# Stepwise replacements in a nanobody against a YlxP-like protein

Target, a YlxP-like protein from the Terrabacteria group: MVVGIAEIRLLLPGPRSLKEKRRILRSLVDRIRVRYHVAVAEVGDQNLWNRATVGVACVSNEAAHAHQILGHVLHFVESNGEVEVDRVEVRLA

Starting nanobody, numbered sequentially along its chain: QVQLVETGGGLVQAGGSLRLSCAASGNISSNYITGWFRQAPGKQRELVAAISSKGTELYADSVKGRFTISRDNTKGSVYLQMNSLKPEDTAVYYCAAFDVDYFDSDGLYWGRGTQVTVSS

Folding the sequences together gives this model.
Amino acid sequence: MVVGIAEIRLLLPGPRSLKEKRRILRSLVDRIRVRYHVAVAEVGDQNLWNRATVGVACVSNEAAHAHQILGHVLHFVESNGEVEVDRVEVRLA
Amino acid sequence: QVQLVETGGGLVQAGGSLRLSCAASGNISSNYITGWFRQAPGKQRELVAAISSKGTELYADSVKGRFTISRDNTKGSVYLQMNSLKPEDTAVYYCAAFDVDYFDSDGLYWGRGTQVTVSS
């Protein structure tokens, strides 16, 4: 059993309040969860309206498959027009 | 259909450098995430580095600061610069491409692999 873990650091250029940011992040997180069936949540920068950190975890039999799932999530996030990916950390547990 | 071919493997002393190249045939589009995996004997294939279609770079913790992934969008080629090599880096290195339109294993393409051996 392999657990794939990604930490995605985002920049949000549009929001001017935490309320606006949280709307964007809730939508993004919910869509990731539904589409990819992964564990996902905002895990950092909660008090900043122009940044967010999203954590993602998945389970697989194989390391390559875990990385493939995380790669699809990254692509989905990069396609969101309301966020920009700043940095990604990926590891296996 | 995509074919991936790795070059640049070989034997090198610890502390040395190698540069791996991955050439793609069959017109890789911006719909692929590309990267490098490696497999040592008796171990599972593990991610080394990947680069997304928008240029986001991913590295395994074990290679951070030593390896650099890059891509030539004109040629569709992907490179791995490996510096400060250690015996623990000894493995077969595979180029991989992830088709972002396919969610399952059918969207994952592998090269044949190139051997990297780091002697102490």
């Amino acid at each position: 059993m392999v657990v794939g873990i990604a930490e995605i650091r985002l920049l949000l250029p549009g929001p001017r309040s935490l309320k606006e940011k949280r709307r964007i992040l809730r939508s993004l997180v919910d869509r990731i969860r539904v589409r990819y069936h992964v564990a996902v949540a905002e895990v950092g920068d909660q008090n900043l309206w122009n940044r967010a950190t999203v954590g993602v975890a998945c389970v697989s039999n194989e390391a390559a498959h875990a990385h493939q799932i995380l790669g699809h999530v990254l692509h989905f996030v990069e396609s969101n027009g309301e966020v920009e990916v700043d940095r990604v950390e990926v590891r296996l547990a | 259909q995509v074919q991936l071919v790795e070059t640049g493997g070989g034997l090198v002393q610890a502390g040395g450098s190698l540069r791996l190249s991955c050439a793609a045939s069959g017109n890789i589009s911006s719909n692929y995430i590309t990267g490098w995996f490696r497999q040592a004997p008796g171990k599972q294939r593990e991610l080394v580095a990947a680069i997304s279609s928008k240029g986001t770079e991913l590295y395994a913790d074990s290679v951070k600061g030593r390896f650099t992934i890059s891509r030539d969008n004109t040629k569709g080629s992907v490179y791995l610069q490996m510096n400060s090599l250690k015996p623990e880096d000894t493995a077969v290195y595979y180029c991989a491409a992830f088709d972002v339109d396919y969610f399952d294993s059918d969207g994952l393409y592998w090269g044949r692999g190139t051997q990297v051996t780091v002697s102490s």

Every structure and every effect on binding described here was predicted by computer, and none was measured.

## Step 1: Arg59

With arginine in place of Tyr59 in the binder's CDR2, predicted binding surpassed that of the starting design. Tyrosine had only grazed target Val90, whereas the backbone of Arg59 hydrogen-bonded to the backbones of target Val88 and Val90. Binder Asp61 also paired with Val90 and packed against target Arg91, while binder Thr56 reached target Val85. The gain probably came from better pairing with this target strand, though the contacts do not show why arginine encouraged it. This variant became the parent, the design on which further replacements were made.

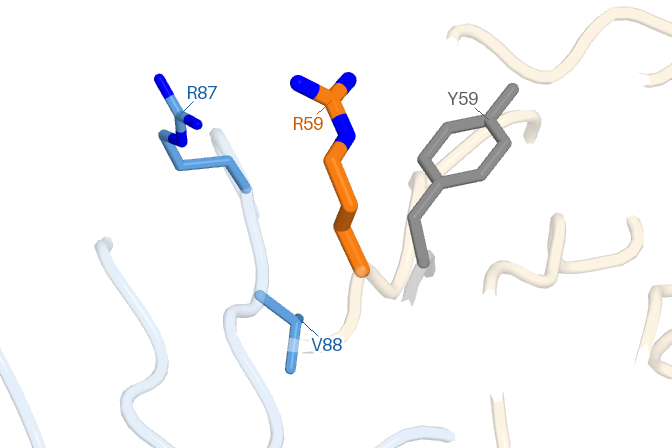
Arginine (new side chain, orange) in place of Tyr59 (old side chain, gray), with target Arg87 and Val88 (blue). Each close-up shows one of several predicted models, with close polar atoms joined by dashes; the text follows the consensus of the predictions, so the two can differ.

## Step 2: Arg33 and Trp98

With arginine in place of Ile33 in CDR1 and tryptophan in place of Phe98 in CDR3, the complex was predicted to form far less readily. Both original residues had packed against Gly71 on a target helix, and Phe98 also against target Gln68 and His72. The variant could not be placed reliably. Larger side chains may have crowded the helix, but neither could be blamed alone.

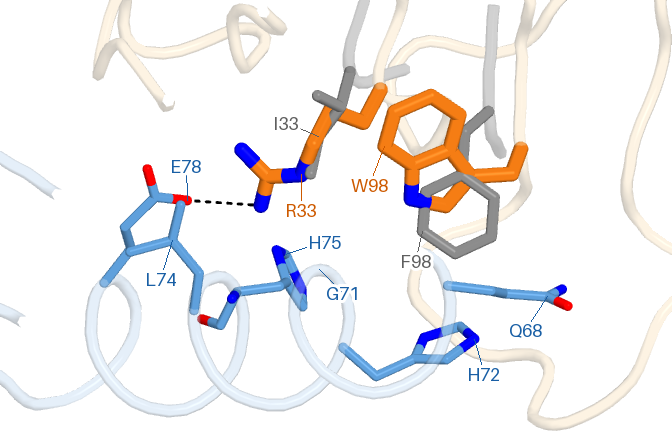
The replacements at 33 and 98, with target Gln68, Gly71, His72, Leu74, His75 and Glu78.

## Step 3: Val33, Thr58 and Leu103

Judged against the parent, valine in place of Ile33, threonine in place of Leu58 and leucine in place of Phe103 conferred diminished predicted binding. The original residues had rested on target Gly71, on the hydrophobic patch of Leu74, Val88 and Val90, and on His72, respectively. All three became smaller, so lost packing is plausible, but the modeled arrangement was too uncertain to tell.

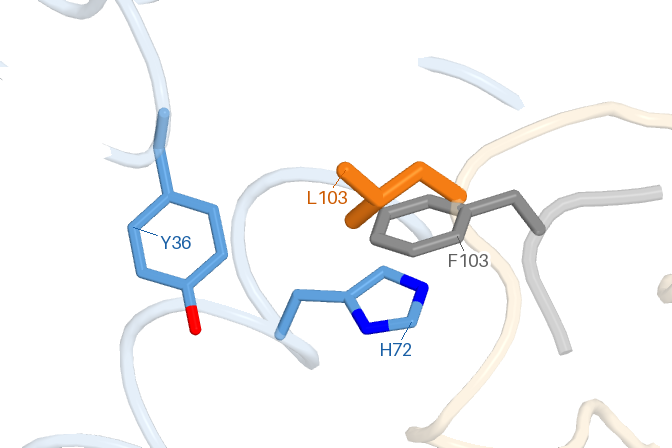
Leucine in place of Phe103, with target Tyr36 and His72.

## Step 4: Ile98, Arg105 and Met108

The modeled complex suggested that isoleucine in place of Phe98, arginine in place of Ser105 and methionine in place of Leu108, all in CDR3, greatly tightened binding. Ser105 had lacked a steady partner. Arg105 formed a salt bridge with target Glu62, hydrogen-bonded to target Asn61 and His65, and packed on that histidine. Met108 lay against target Ala64 and Gln68, where leucine had only skimmed Gln68. Ile98 kept Gln68 but gave up target Gly71 and His72.

A long, positive side chain suits an acidic loop residue such as Glu62, although the credit belonged to the three replacements together. All were carried into the new parent.

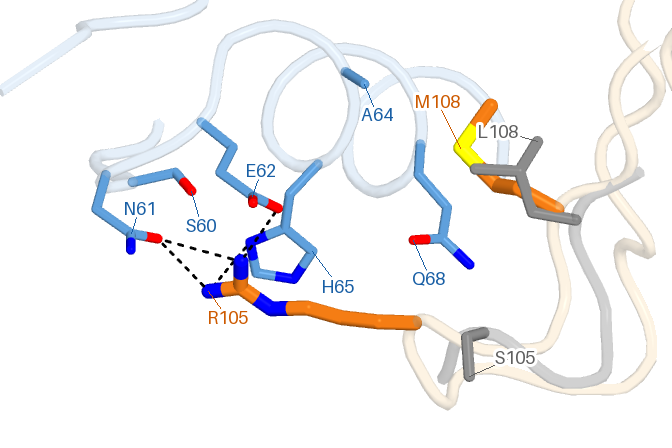
The replacements at 105 and 108, with the old binder overlaid on the new pose beside target Ser60, Asn61, Glu62, Ala64, His65 and Gln68.

## Step 5: Met58 and Ile102

Predicted binding with methionine in place of Leu58 and isoleucine in place of Tyr102 exceeded that of the parent. Leu58 had packed on target Leu74 and Val88, and Met58 added Leu70 and Gly71. Its flexible, nonpolar chain probably fitted better between the target's helix and strand. In CDR3, Ile102 made a backbone hydrogen bond to target His72, which tyrosine had only brushed. Either could have helped, and both were kept in the new parent.

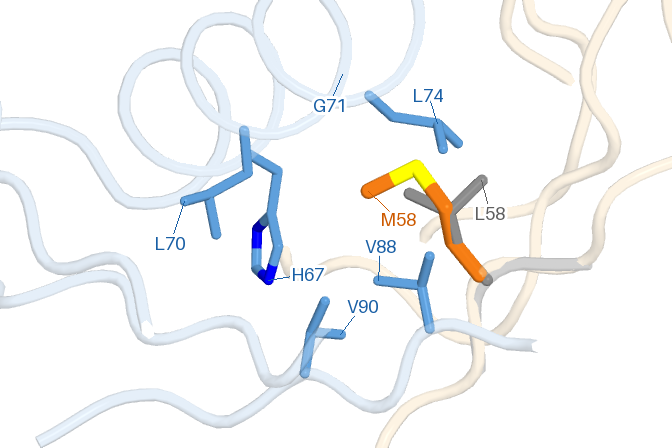
Methionine in place of Leu58, with target His67, Leu70, Gly71, Leu74, Val88 and Val90.

## Step 6: Gln99, Pro105 and Ile107

Given glutamine in place of Asp99, proline in place of Arg105 and isoleucine in place of Gly107, the binder was expected to form its complex less readily. Gln99 kept the backbone bond to target His72, and Ile107 gained one to target Gln68. However, Pro105 lost arginine's links to target Asn61, Glu62 and His65, and binder Ile102 let go of His72. Losing the charge or stiffening the loop may have contributed.

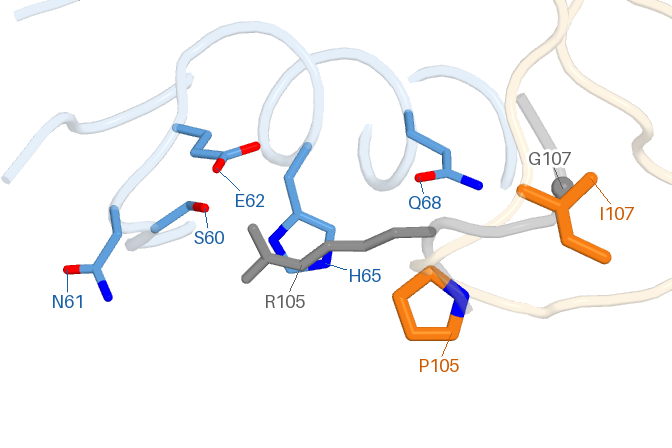
The replacements at 105 and 107, with target Ser60, Asn61, Glu62, His65 and Gln68.

## Step 7: Leu98, Thr99 and Lys107

Relative to the parent, leucine in place of Ile98, threonine in place of Asp99 and lysine in place of Gly107 sharply diminished predicted binding. Leu98 spread onto target Gly71 and His72, but Thr99 lost the backbone bond to His72, and Lys107, like glycine, hardly met target Gln68. Binder framework residues Phe37, Gln44 and Leu47 also lost contacts with target Ala64, Asn61 and His67, respectively, suggesting that the nanobody had shifted.

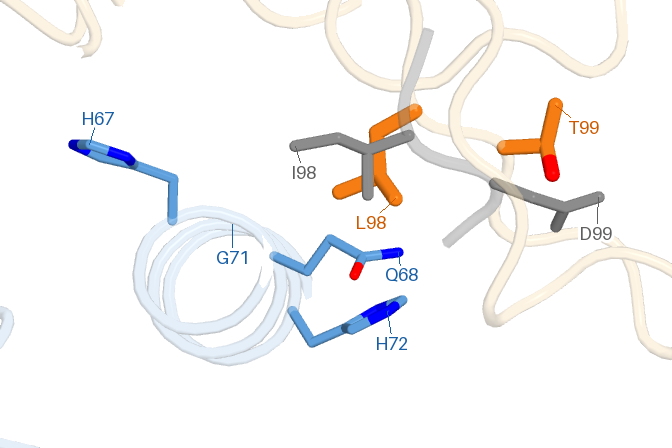
The replacements at 98 and 99, with target His67, Gln68, Gly71 and His72.

## Step 8: Tyr56, Lys104 and Asn105

Modeling suggested that tyrosine in place of Thr56, lysine in place of Asp104 and asparagine in place of Arg105 greatly loosened binding. Thr56 in CDR2 had packed on target Leu74 and Val85 and hydrogen-bonded to target Glu78. Asp104 had bonded through its backbone to target Gln68, and Arg105 had paired with target Glu62. No dependable structure emerged, so crowding by tyrosine and the rearranged charges remained only possible causes.

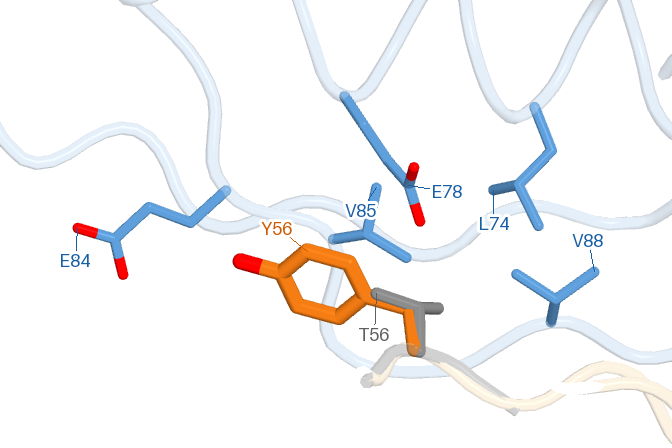
Tyrosine in place of Thr56, with target Leu74, Glu78, Glu84, Val85 and Val88.

## Step 9: Ser104

With serine in place of Asp104, predicted binding resembled that of the parent. The hydrogen bond to target Gln68 came from the backbone and survived, so the acidic side chain appeared dispensable. Elsewhere, binder Arg59 gained a salt bridge to target Glu89, while binder Lys64 stopped packing on it. The parent was retained.

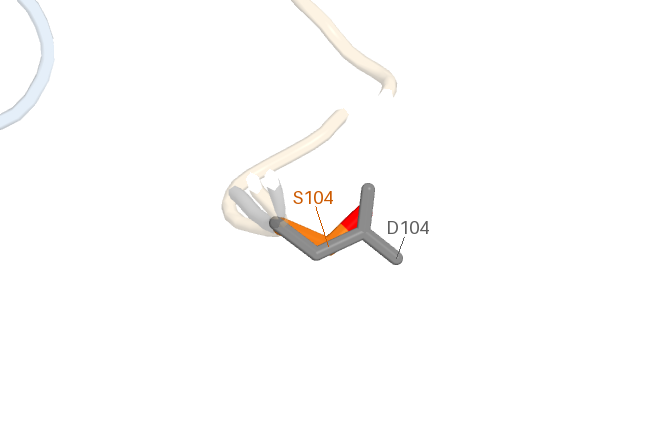
Serine in place of Asp104, with no target residue near enough to be drawn.

## Step 10: Asn54, Val57 and Gly104

With asparagine in place of Lys54, valine in place of Glu57 and glycine in place of Asp104, the complex was predicted to form less readily. Asn54 still packed on target Glu78 but lost lysine's hydrogen bond to its backbone. Val57 and Gly104 preserved their backbone bonds to target Val88 and Gln68, yet binder Arg105 released target Asn61 and His65. The shorter, neutral residue beside Glu78 or a more flexible CDR3 could have been responsible.

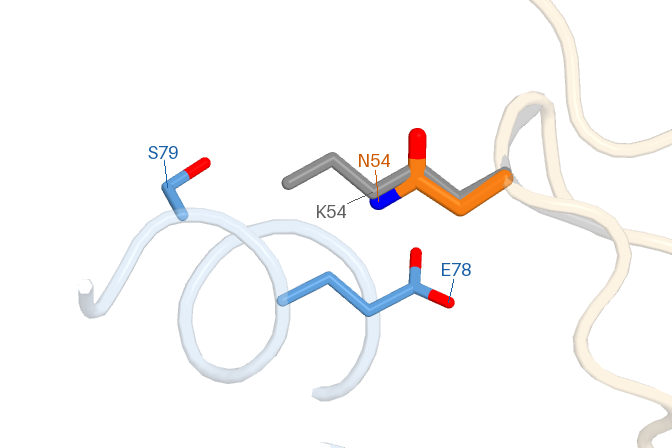
Asparagine in place of Lys54, with target Glu78 and Ser79.

## Step 11: Asn99 and Gly103

Judged against the parent, asparagine in place of Asp99 and glycine in place of Phe103 conferred little change in predicted binding. Asn99 maintained the backbone bond to target His72. Glycine gave up the ring's packing on target Tyr36 and His72, which suggested that this aromatic contact was worth little. Neither replacement was kept.

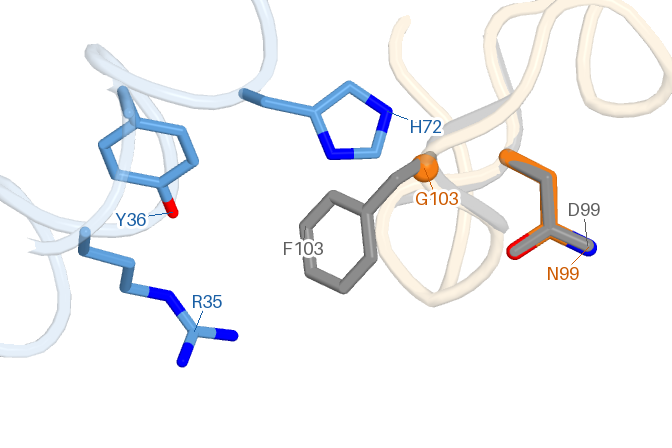
The replacements at 99 and 103, with target Arg35, Tyr36 and His72.

## Step 12: Asp52 and Arg108

The model indicated that aspartate in place of Ser52 and arginine in place of Met108 loosened binding considerably. Ser52 in CDR2 had hydrogen-bonded to target Glu78, whereas aspartate set a negative charge beside that acid. Arg108 added a salt bridge with target Glu62 and a hydrogen bond to target Gln68, but binder Glu57 lost its pairing with target Val88. Repulsion at Glu78 was a likely cause, though it was not tested alone.

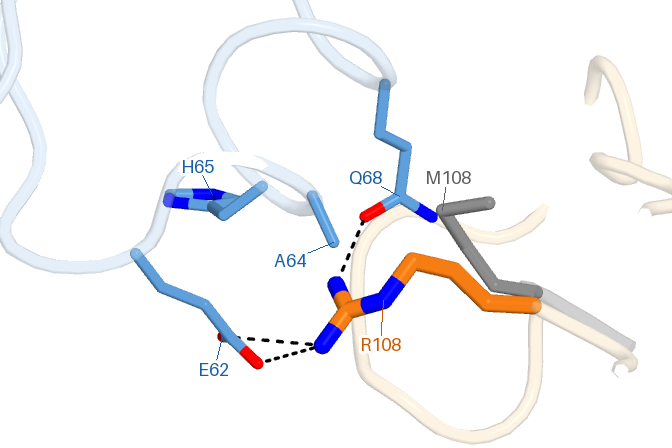
Arginine in place of Met108, with target Glu62, Ala64, His65 and Gln68.

## Step 13: Ser103 and Lys105

Binding with serine in place of Phe103 and lysine in place of Arg105 was predicted to resemble the parent's. The ring's packing disappeared, and Lys105 made only marginal contact with target Glu62, but the backbones of binder Ser103 and Ile102 gained bonds to target Gln68. These may have compensated, or a positive charge near Glu62 may have sufficed without arginine's hydrogen bonds. The parent stayed unchanged.

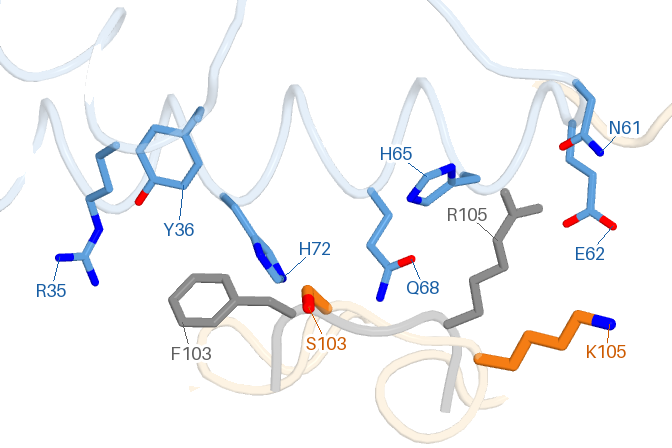
The replacements at 103 and 105, with target Arg35, Tyr36, Asn61, Glu62, His65, Gln68 and His72.

## Step 14: Tyr59

With tyrosine back in place of Arg59, the complex was expected to form less readily. The backbone bonds from this position to target Val88 and Val90 vanished, as did the pairing of binder Glu57 with Val88. This reversal of step 1 supported the inference that arginine helped CDR2 align with the target strand.

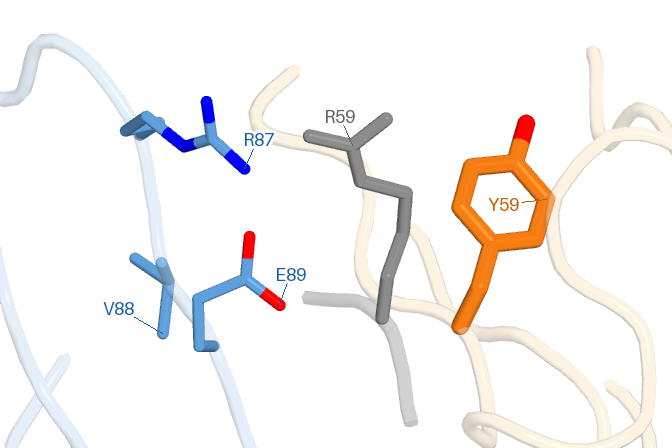
Tyrosine in place of Arg59, with target Arg87, Val88 and Glu89.

## Step 15: Phe33 and Arg52

Compared with the parent, phenylalanine in place of Ile33 and arginine in place of Ser52 conferred much weaker predicted binding. Phe33 extended from target Gly71 to Leu74, and Arg52 formed a salt bridge with target Glu78 and a hydrogen bond to target His75. However, binder Lys54 lost its hold on Glu78, and binder Leu47 its bond to target His67. The added bulk may have displaced these neighbors despite the complementary charge.

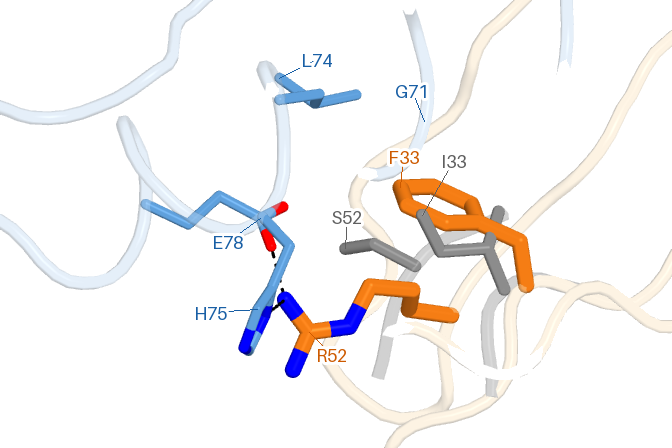
The replacements at 33 and 52, with target Gly71, Leu74, His75 and Glu78.

## Step 16: Leu57

The modeled complex suggested that leucine in place of Glu57 left binding essentially unchanged. Both residues paired with target Val88 backbone to backbone, which probably explains why exchanging an acid for a hydrophobic side chain mattered so little. Glu57 was retained.

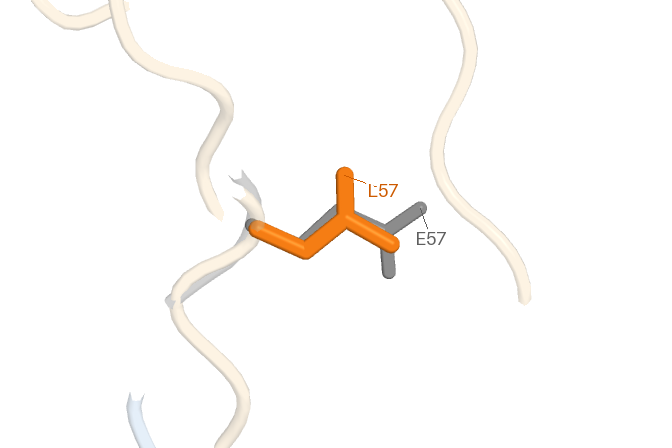
Leucine in place of Glu57, with no target residue close enough to be shown.

## Step 17: Asn56 and Tyr108

With asparagine in place of Thr56 and tyrosine in place of Met108, predicted binding trailed far behind the parent's. Asn56 still bonded to target Glu78 and packed on Val85 but lost Leu74, while Tyr108 packed on target Gln68 as methionine had. Binder Glu57 lost target Val88, and binder Met58 lost target Leu70. Threonine's methyl group may have helped seat CDR2, although a cost from tyrosine could not be excluded.

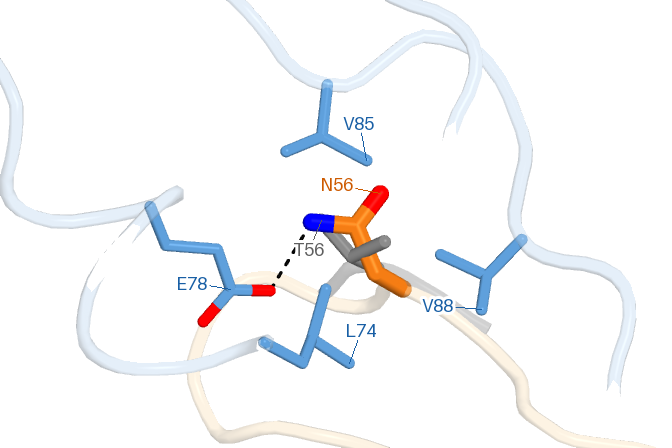
Asparagine in place of Thr56, with target Leu74, Glu78, Val85 and Val88.

## Step 18: Met103

Given methionine in place of Phe103, the complex was predicted to form about as readily as before. Met103 preserved the packing on target Tyr36 and His72 and added a backbone bond to target Gln68. As with glycine and serine, an aromatic ring seemed unnecessary here. The replacement was not carried forward.

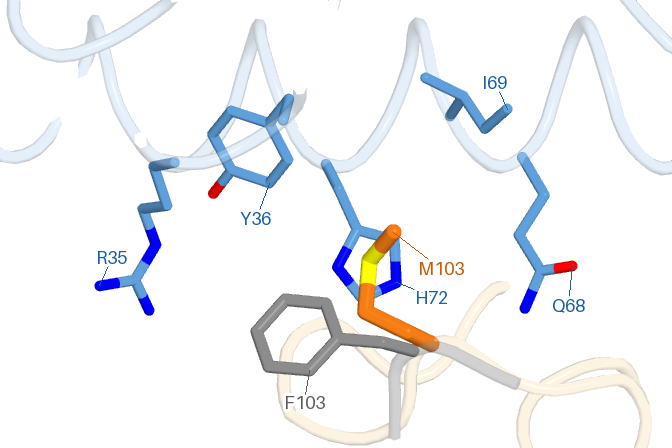
Methionine in place of Phe103, with target Arg35, Tyr36, Gln68, Ile69 and His72.

## Step 19: Pro58 and Ser100

Judged against the parent, proline in place of Met58 and serine in place of Val100 greatly diminished predicted binding. Pro58 kept target Val88 but lost Leu70, Gly71 and Leu74. Ser100 still packed on target His75 but lacked valine's backbone bond to His72, and binder framework contacts with target Asn61, Ala63 and Ala64 also fell away. Proline probably underfilled the hydrophobic patch, though serine may have shared the cost.

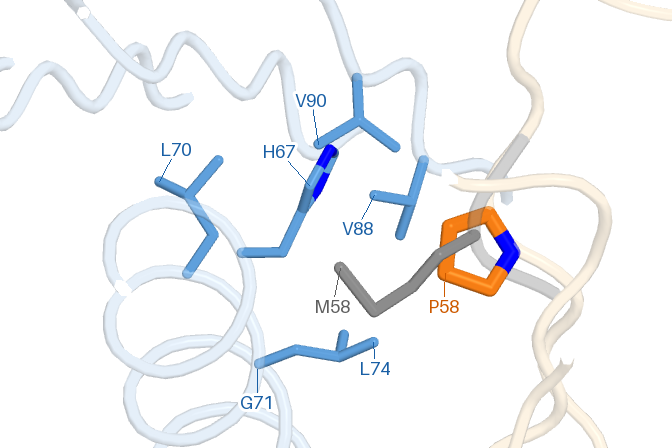
Proline in place of Met58, with target His67, Leu70, Gly71, Leu74, Val88 and Val90.

## What this target wants from a binder

The best design was the parent from step 5, carrying Met58, Arg59, Ile98, Ile102, Arg105 and Met108. Its interface was modeled with confidence, and its predicted binding far surpassed that of the starting nanobody.

Final sequence: QVQLVETGGGLVQAGGSLRLSCAASGNISSNYITGWFRQAPGKQRELVAAISSKGTEMRADSVKGRFTISRDNTKGSVYLQMNSLKPEDTAVYYCAAIDVDIFDRDGMYWGRGTQVTVSS

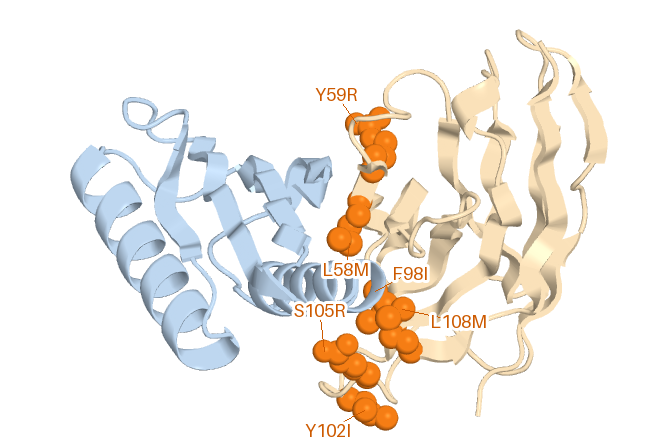
The whole final complex, with the target pale blue, the binder pale orange and side chains that differ from the start as orange spheres.

The predictions favored a binder whose residues 57, 59 and 61 paired through their backbones with target Val88 and Val90. Arginine at 59 had the clearest support, having been tested alone in both directions. Beside it, the favored design placed a flexible hydrophobic residue at 58 against target Leu70, Gly71, Leu74 and Val88, and surrounded target Glu78 with the small hydroxyl-bearing Ser52 and Thr56 and the positive Lys54.

Along the target helix, the predictions favored aliphatic side chains at binder positions 33, 98, 100, 102 and 108, backbone bonds from CDR3 to target Gln68 and His72, and a positive residue at 105 near target Glu62. Binder framework residues Phe37, Gln44, Leu47 and Trp110 supported the stretch from target Asn61 to His67. Binder positions 57, 103 and 104 each tolerated a quite different side chain.

Although the evidence came from combined replacements, the predictions argued against bulk at binder positions 33, 52 and 56, an acid facing target Glu78, and proline at 58 or 105. Even a new salt bridge did not rescue variants that lost the strand pairing or the framework's hold on the helix.